Tuning a minibinder against an ABC transporter subunit

The target, an ABC-2 type transport system ATP-binding protein from Dielma fastidiosa: MLELNNISFTYTDEPFIENLSLMLDTNAPCILLSGKNGSGKTTLLNLMCELLPAYDGSIERHGMSIGYLPYQDCLIKDVSVLDNFRFYNRIFNDQDLELNDSFYNQLLQIFSIDYQHKKVKQCSSGEQKKCAIVCLLLSKADLLIFDEPFNALDFQSVLGFLRLIKEMKQEHLFLITTHTMDVIGKIADRLLIMEHGSLKADILGRKEIEAYLNDQYYAEIKTI

The starting binder, 63 residues long: MFEALKELLEEFSDEFGDDDTDSLRNIFEEAMGHFSVKKENNFEDVLERFSDGIDYLKKLMKR

The two are predicted to dock like this:
């Protein structure tokens, strides 16, 4: 599990996140993190990954590995897609990637990747996004964090990814940010809502999440 | 960042462009987070894996 105990953080003289506590565990393995831009989502992800230092509180990983796909691209552009898959596998798994590996080939099928011999710089933004997601999934981290992973993905790739998450959450934790709430809400076990650097809501259970998302839909329709 | 990482990125930058060096730095930061390199021992392990991976990339680029 991952425990954040009264963490606080600031970019400036004024606190940005104050006394935030959060625990991620296997009881709710697929976690959706929501909030408006500027609410602190990416800051919270960076704190969880220890890429930003909290000035107070503690973060306890309990030996859990963490894989994080930030919003920024993390692919070597002048080599092939396959070369990036091999590089990531060597970094994160200390192994050569076997081309007959069943998990690897499942990922190629899910994301419809048949361009793995192309240089990354020759791929579209959507093709590159799928490759970045595959790279992170190949890491097989205990906690997999995806910051806006569905942008630039076609609908079939989104569906394939959701099916994969449903399968993998048996042995992995997922923490996902997205603006595409209606699709992920069908498989999410927990919904976290950030507002102004704090957790406004923490909703457990698929039925409870669906009810919340339906209420948001009604609220948005009223503003029309 | 340790001097060894700076030397590794400079060597990579000499053979690959600035964009790929930036991507490599981002991957290193991801690896540091993945292995929780806050503890001193983990940094050496991540650096070694990274150095080995860069040597692998160099071999691929030469083919």
């Amino acid at each position: 599990m991952l425990e954040l105990n009264n963490i606080s953080f600031t970019y400036t003289d004024e606190p940005f996140i104050e006394n935030l506590s959060l625990m991620l565990d296997t009881n709710a393995p697929c976690i959706l993190l929501s909030g408006k831009n500027g609410s602190g989502k990416t800051t919270l992800l960076n704190l969880m990954c220890e890429l930003l230092p909290a000035y107070d509180g503690s973060i306890e990983r309990h030996g859990m590995s963490i894989g994080y796909l930030p919003y920024q691209d993390c692919l070597i552009k002048d080599v092939s897609v396959l070369d990036n898959f091999r590089f990531y596998n060597r970094i994160f798994n200390d192994q050569d990637l076997e081309l007959n590996d069943s998990f690897y080939n499942q990922l190629l099928q899910i994301f419809s990747i048949d361009y793995q011999h192309k240089k990354v710089k020759q791929c579209s933004s959507g093709e590159q996004k799928k490759c970045a997601i595959v790279c992170l999934l190949l890491s097989k981290a205990d906690l997999l964090i995806f910051d806006e992973p569905f942008n630039a993905l076609d609908f079939q790739s989104v569906l394939g990814f959701l099916r994969l998450i449903k399968e993998m959450k048996q042995e992995h934790l997922f923490l996902i940010t997205t603006h595409t709430m209606d699709v992920i809400g069908k498989i999410a076990d927990r919904l976290l809502i950030m507002e102004h650097g704090s957790l406004k809501a923490d909703i457990l259970g698929r039925k409870e999440i669906e009810a919340y998302l339906n209420d948001q839909y009604y609220a948005e329709i009223k503003t029309i | 960042m340790f001097e060894a990482l700076k030397e590794l990125l400079e060597e990579f930058s000499d053979e690959f462009g600035d964009d790929d060096t930036d991507s490599l730095r981002n991957i290193f930061e991801e690896a540091m987070g993945h292995f929780s390199v806050k503890k001193e021992n983990n940094f050496e392990d991540v650096l070694e894996r990274f150095s080995d991976g860069i040597d692998y990339l160099k071999k691929l680029m030469k083919r």

The site centres on the target's hydrophobic Ile76, Phe87, Tyr88, Ile91 and Phe92, with charged residues such as Glu50, Arg61 and Asp83 around them. The binder meets it with its second and third helices and the loop between them. All structures and binding effects here, however plausible, are computed predictions and not measurements.

Each mutant is built on and compared with the working design, meaning the best binder so far.

Does E30D+F35L reduce the binder's affinity for the target? Yes, predicted affinity falls. In the binder's second helix, Glu30 and Phe35 both rest against the target's Phe92. The shorter Asp30 only grazes target Tyr68, and Leu35 hardly reaches Ile91 and Phe92, so thinner packing is a likely cause.

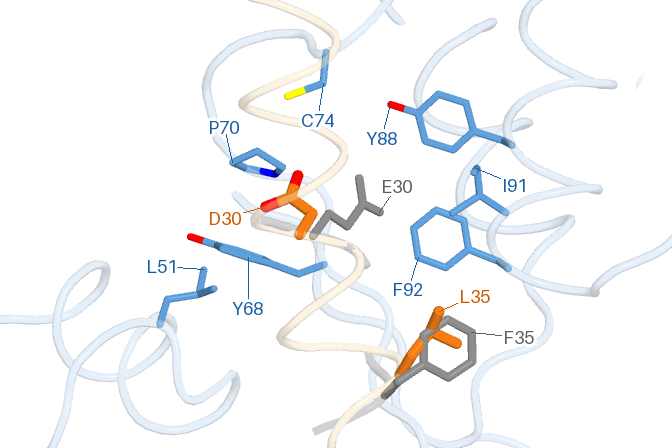
E30D+F35L near target Tyr68, Ile91 and Phe92, with old side chains in gray, new ones in orange and target residues in blue. Each close-up shows one of several predicted models, with close polar atoms joined by dashes; the description keeps to bonds found in a majority of the models.

Would swapping in F50M improve the binder? No, it is a large predicted setback. Phe50, in the binder's third helix, lies against target Phe87 and Ile91. Methionine cannot be placed there with confidence, so the structural reason is uncertain.

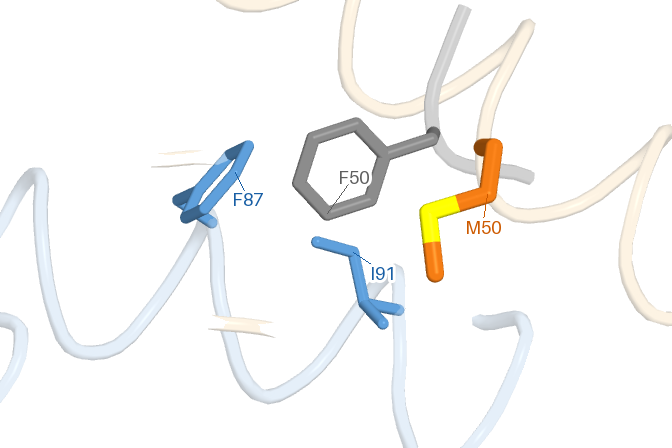
F50M beside target Phe87 and Ile91.

Is E30L beneficial, detrimental or neutral? Beneficial, by prediction. Where the binder's Glu30 leaned on target Phe92, Leu30 settles against Tyr68, Pro70 and Cys74. This largely nonpolar patch probably suits a hydrocarbon side chain better than a carboxylate, which is costly to take out of water. E30L joins the working design.

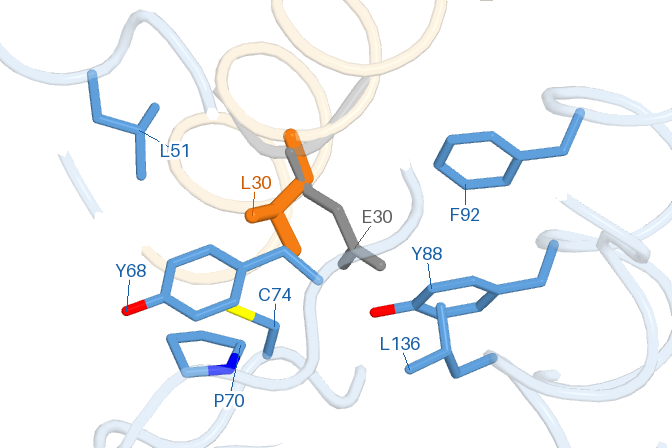
E30L among target Tyr68, Pro70, Cys74 and Phe92.

Does G33W+F50Y weaken binding? Yes, modelled affinity drops sharply. In the second helix, Trp33 keeps glycine's backbone hydrogen bond to target Arg61 and adds packing against target Cys49, Glu50 and Leu51. The binder's Tyr50 touches target Ile91 but no longer Phe87, and its His34 loses backbone hydrogen bonds to target Arg61 and Ile66. The added bulk may shift the binder, though either mutation could be responsible.

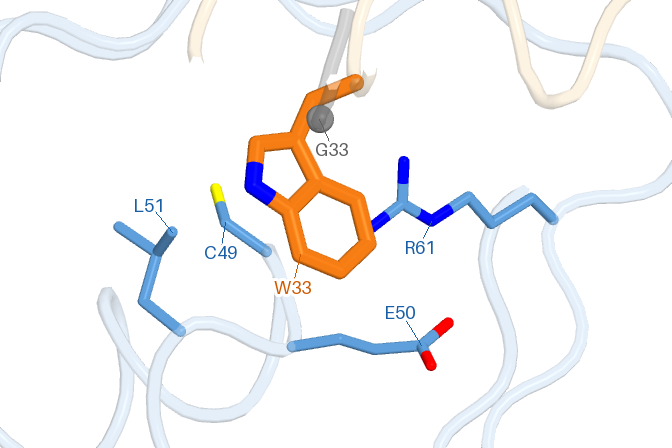
G33W with target Cys49, Glu50, Leu51 and Arg61.

Would S23D+V37K be an upgrade on the working design? No, it is computed to be a setback. The second helix's Ser23 hydrogen bonds to the backbone of target Leu75, whereas Asp23 packs there and forms a salt bridge with target Lys77. In the binder's loop, Val37 had no lasting contact, and Lys37 pairs with target Glu50. Salt bridges near water often earn little, perhaps too little to replace the hydrogen bond.

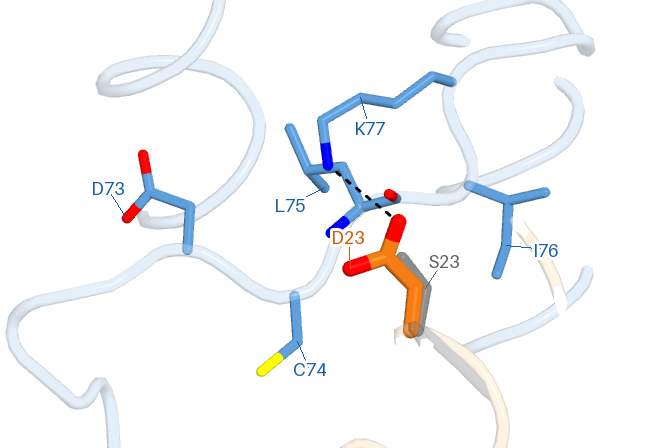
S23D near target Leu75 and Lys77.

Does I27V+Y56F count as helpful, harmful or neutral? Helpful, in the prediction. In the second helix, Val27 keeps isoleucine's contacts with target Cys74, Phe87 and Tyr88 but gives up Ile76. In the third, Phe56 retains tyrosine's packing against target Arg86 and Arg90 and adds Phe87, which binder Phe50 now leaves. Losing the hydroxyl may help the ring fit this hydrophobic surface, but neither mutation is tested alone. Both enter the working design.

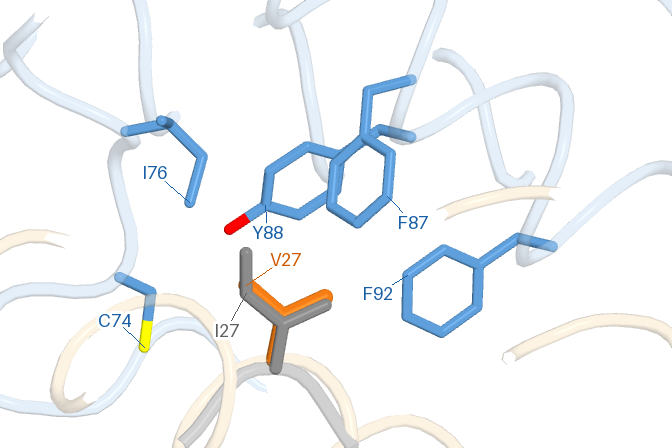
I27V among target Cys74, Ile76, Phe87 and Tyr88.

Does S23N+S36G lower affinity? Yes, it is expected to decrease. The binder's Asn23 keeps serine's hydrogen bond to target Leu75 and extends its packing from Cys74 to Asp73 and Leu75. In the binder's loop, however, Gly36 loses serine's hydrogen bond to target Glu50 and only brushes Arg61, while binder Lys39 lets go of target Glu50 and Ile59. Glycine may leave the loop too loose.

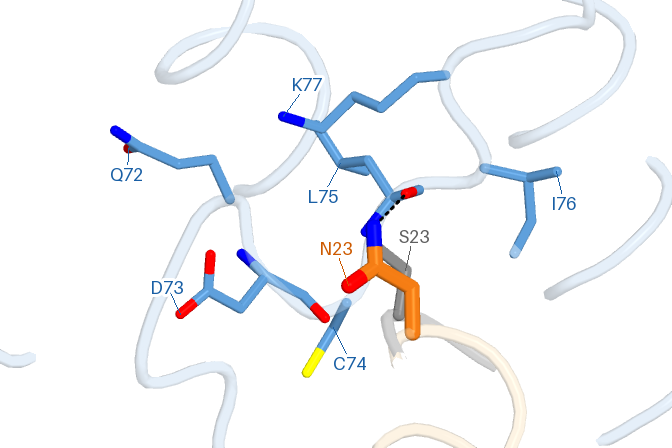
S23N alongside target Asp73, Cys74 and Leu75.

Would moving to F35L+R63K give a better binder? No, the predicted setback is severe. The binder's Phe35 packed against target Phe92, and its terminal Arg63 formed a salt bridge with target Asp83. Neither replacement holds a steady contact. Both swaps look conservative, but matching hydrophobicity or charge does not preserve shape and reach.

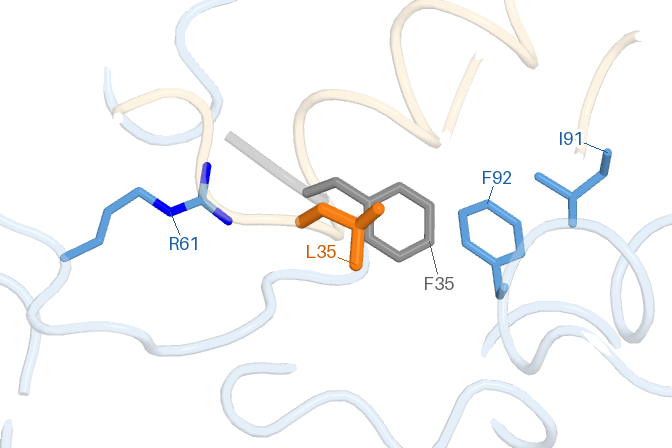
F35L near target Arg61, Ile91 and Phe92.

Which label fits D20Y+L30F: beneficial, detrimental or neutral? Strongly detrimental, as modelled. In the second helix, Tyr20 replaces aspartate's like-charge encounter with target Asp78 by a hydrogen bond, but loses the bond to the backbone of Lys77. Binder Phe30 abandons leucine's patch for target Gly67, Tyr88, Phe92 and Leu136, suggesting that the ring does not fit where leucine sat.

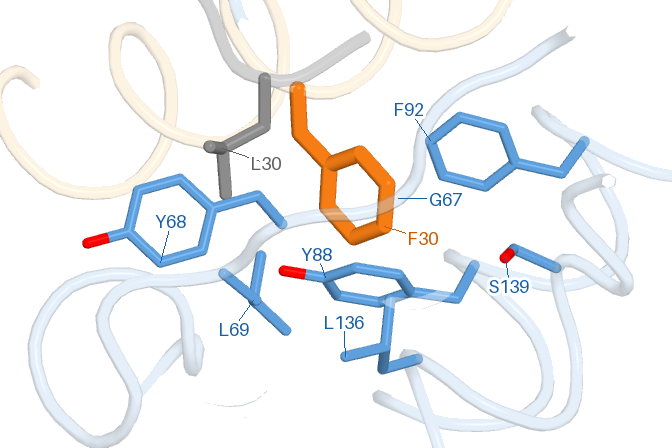
L30F among target Gly67, Tyr88, Phe92 and Leu136.

Does N26G cost the binder affinity? No, predicted affinity holds about steady. The second helix's Asn26 hydrogen bonds to the backbone of target Asp73, while Gly26 merely skims Cys74. That bond may be worth little, or gains elsewhere, such as binder Val27 reaching target Ile91, may offset it. The working design keeps Asn26.

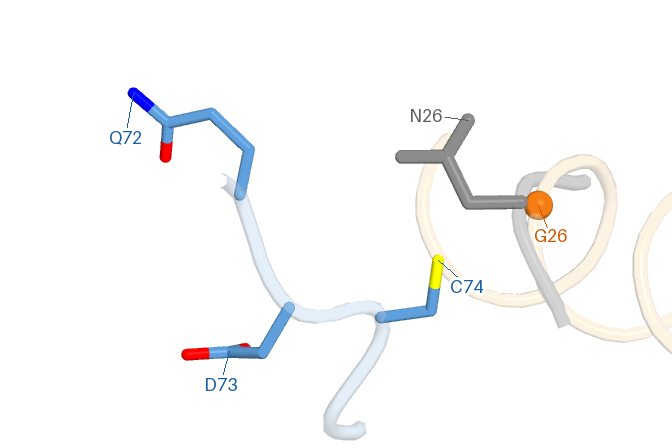
N26G beside target Gln72, Asp73 and Cys74.

Would D20N+L30I improve on the working design? No, the computed result is a step back. Binder Asn20 keeps aspartate's packing and its bond to target Lys77, and adds a hydrogen bond to Asp78, which looks favorable. Binder Ile30 keeps target Pro70 but trades Tyr68 and Cys74 for Phe92. Branching closer to the backbone may fit this patch less well.

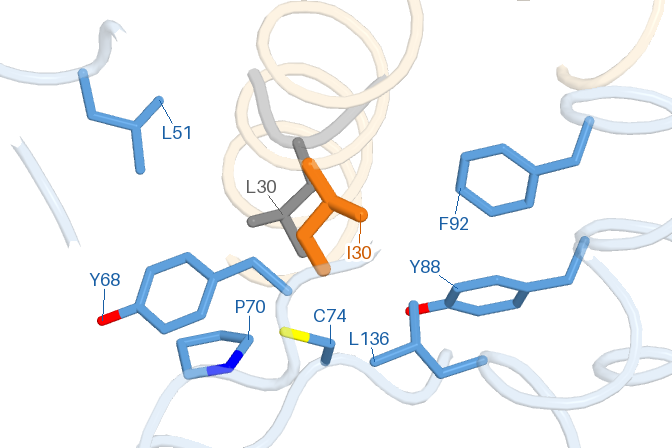
L30I with target Tyr68, Pro70, Cys74 and Phe92.

Is E29P+R63M a gain, a loss or neither? A large predicted loss. Binder position 29 scarcely meets target Leu51 as either glutamate or proline, but proline tends to distort helices, and the neighboring Asn26, Val27 and Leu30 lose contacts with target Asp73 or Cys74. Binder Met63 also forfeits the salt bridge to target Asp83, so both mutations may contribute.

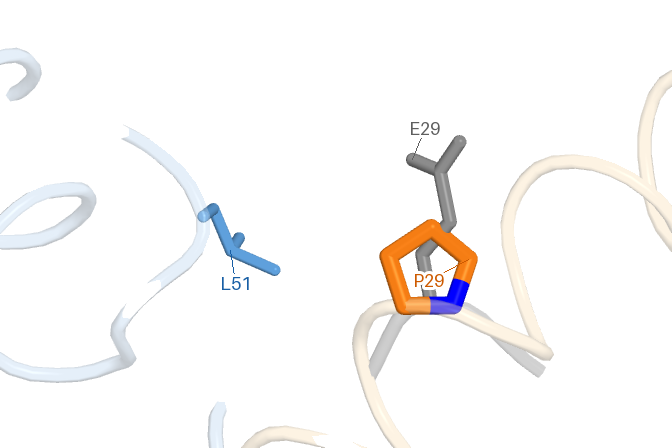
E29P next to target Leu51.

Does D20N+F35Y reduce affinity? Yes, the prediction is weaker binding. Binder Asn20 again adds a hydrogen bond to target Asp78. Binder Tyr35 stays against target Phe92 and bonds to the backbones of Ile91 and Phe92, while binder Arg49 loses its own bond to Ile91. The hydroxyl may simply displace an existing partner, though the contacts do not clearly explain the decline.

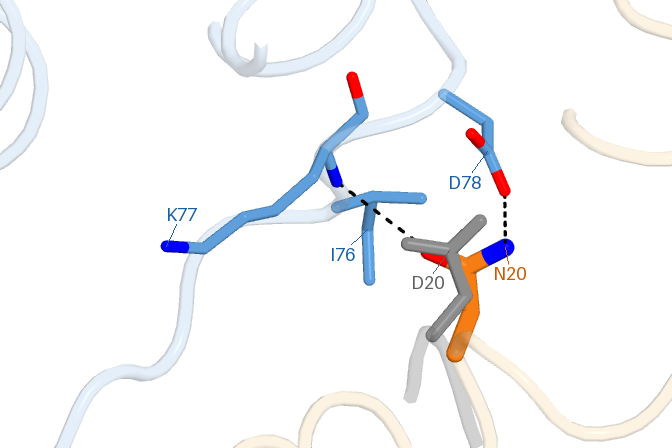
D20N near target Ile76, Lys77 and Asp78.

Would adopting S36N make the binder better? No, it is predicted to be a lateral move. In the binder's loop, Asn36 still lies against target Arg61 but lacks serine's hydrogen bond to Glu50, which suggests that this bond is dispensable. Ser36 stays in the working design.

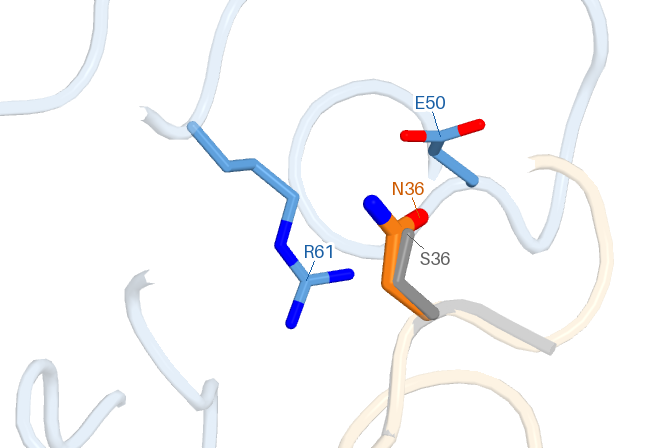
S36N with target Glu50 and Arg61.

Should L30K be called beneficial, detrimental or neutral? Detrimental, by a wide computed margin. Binder Lys30 keeps leucine's contacts with target Tyr68 and Pro70 and exchanges Cys74 for Leu51. It reaches the patch, but probably pays for bringing a charge into nonpolar surroundings.

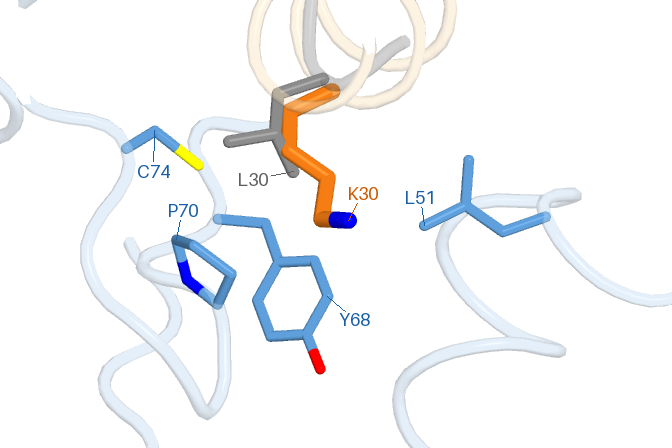
L30K among target Leu51, Tyr68, Pro70 and Cys74.

The best design overall is I27V+E30L+Y56F, which is predicted to bind far better than the starting binder and has a confidently modelled interface.

Its sequence: MFEALKELLEEFSDEFGDDDTDSLRNVFELAMGHFSVKKENNFEDVLERFSDGIDFLKKLMKR

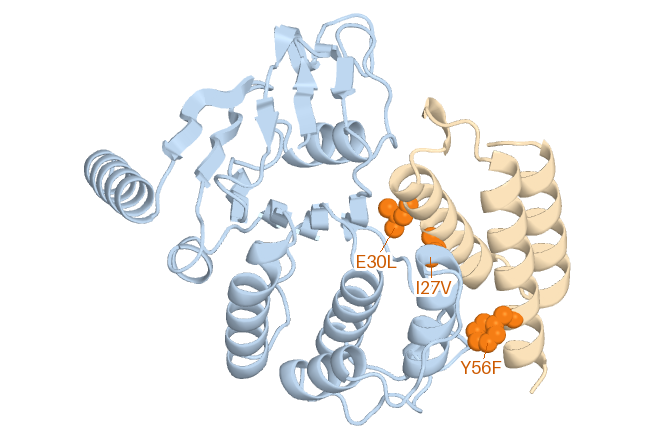
The final complex, with the target in pale blue, the binder in pale orange and the I27V+E30L+Y56F side chains as orange spheres.

For this target, the predictions favor hydrophobic side chains of closely matched shape. The clearest case is leucine at binder position 30, facing target Tyr68, Pro70 and Cys74. Glutamate and lysine do worse there, as do double mutants carrying aspartate, isoleucine or phenylalanine. Binder Val27 and Phe56 are favored as a pair around target Phe87. Phenylalanine is worth keeping at binder position 50, against target Ile91, and probably at 35, against Phe92. The binder's Leu24 and His34 also sit in the interface but are never varied.

Around that core, the favored design keeps the binder's Asp20 and Ser23 bonded to the target backbone and its Arg63 paired with target Asp83, although the evidence for these comes only from double mutants. Binder position 26 tolerates glycine, and 36 tolerates asparagine. The predictions argue against a charge at position 30 and, less directly, against proline in the second helix, bulk at 33 and glycine at 36. Extra hydrogen bonds and salt bridges are no guarantee of better predicted binding when existing contacts are lost along the way.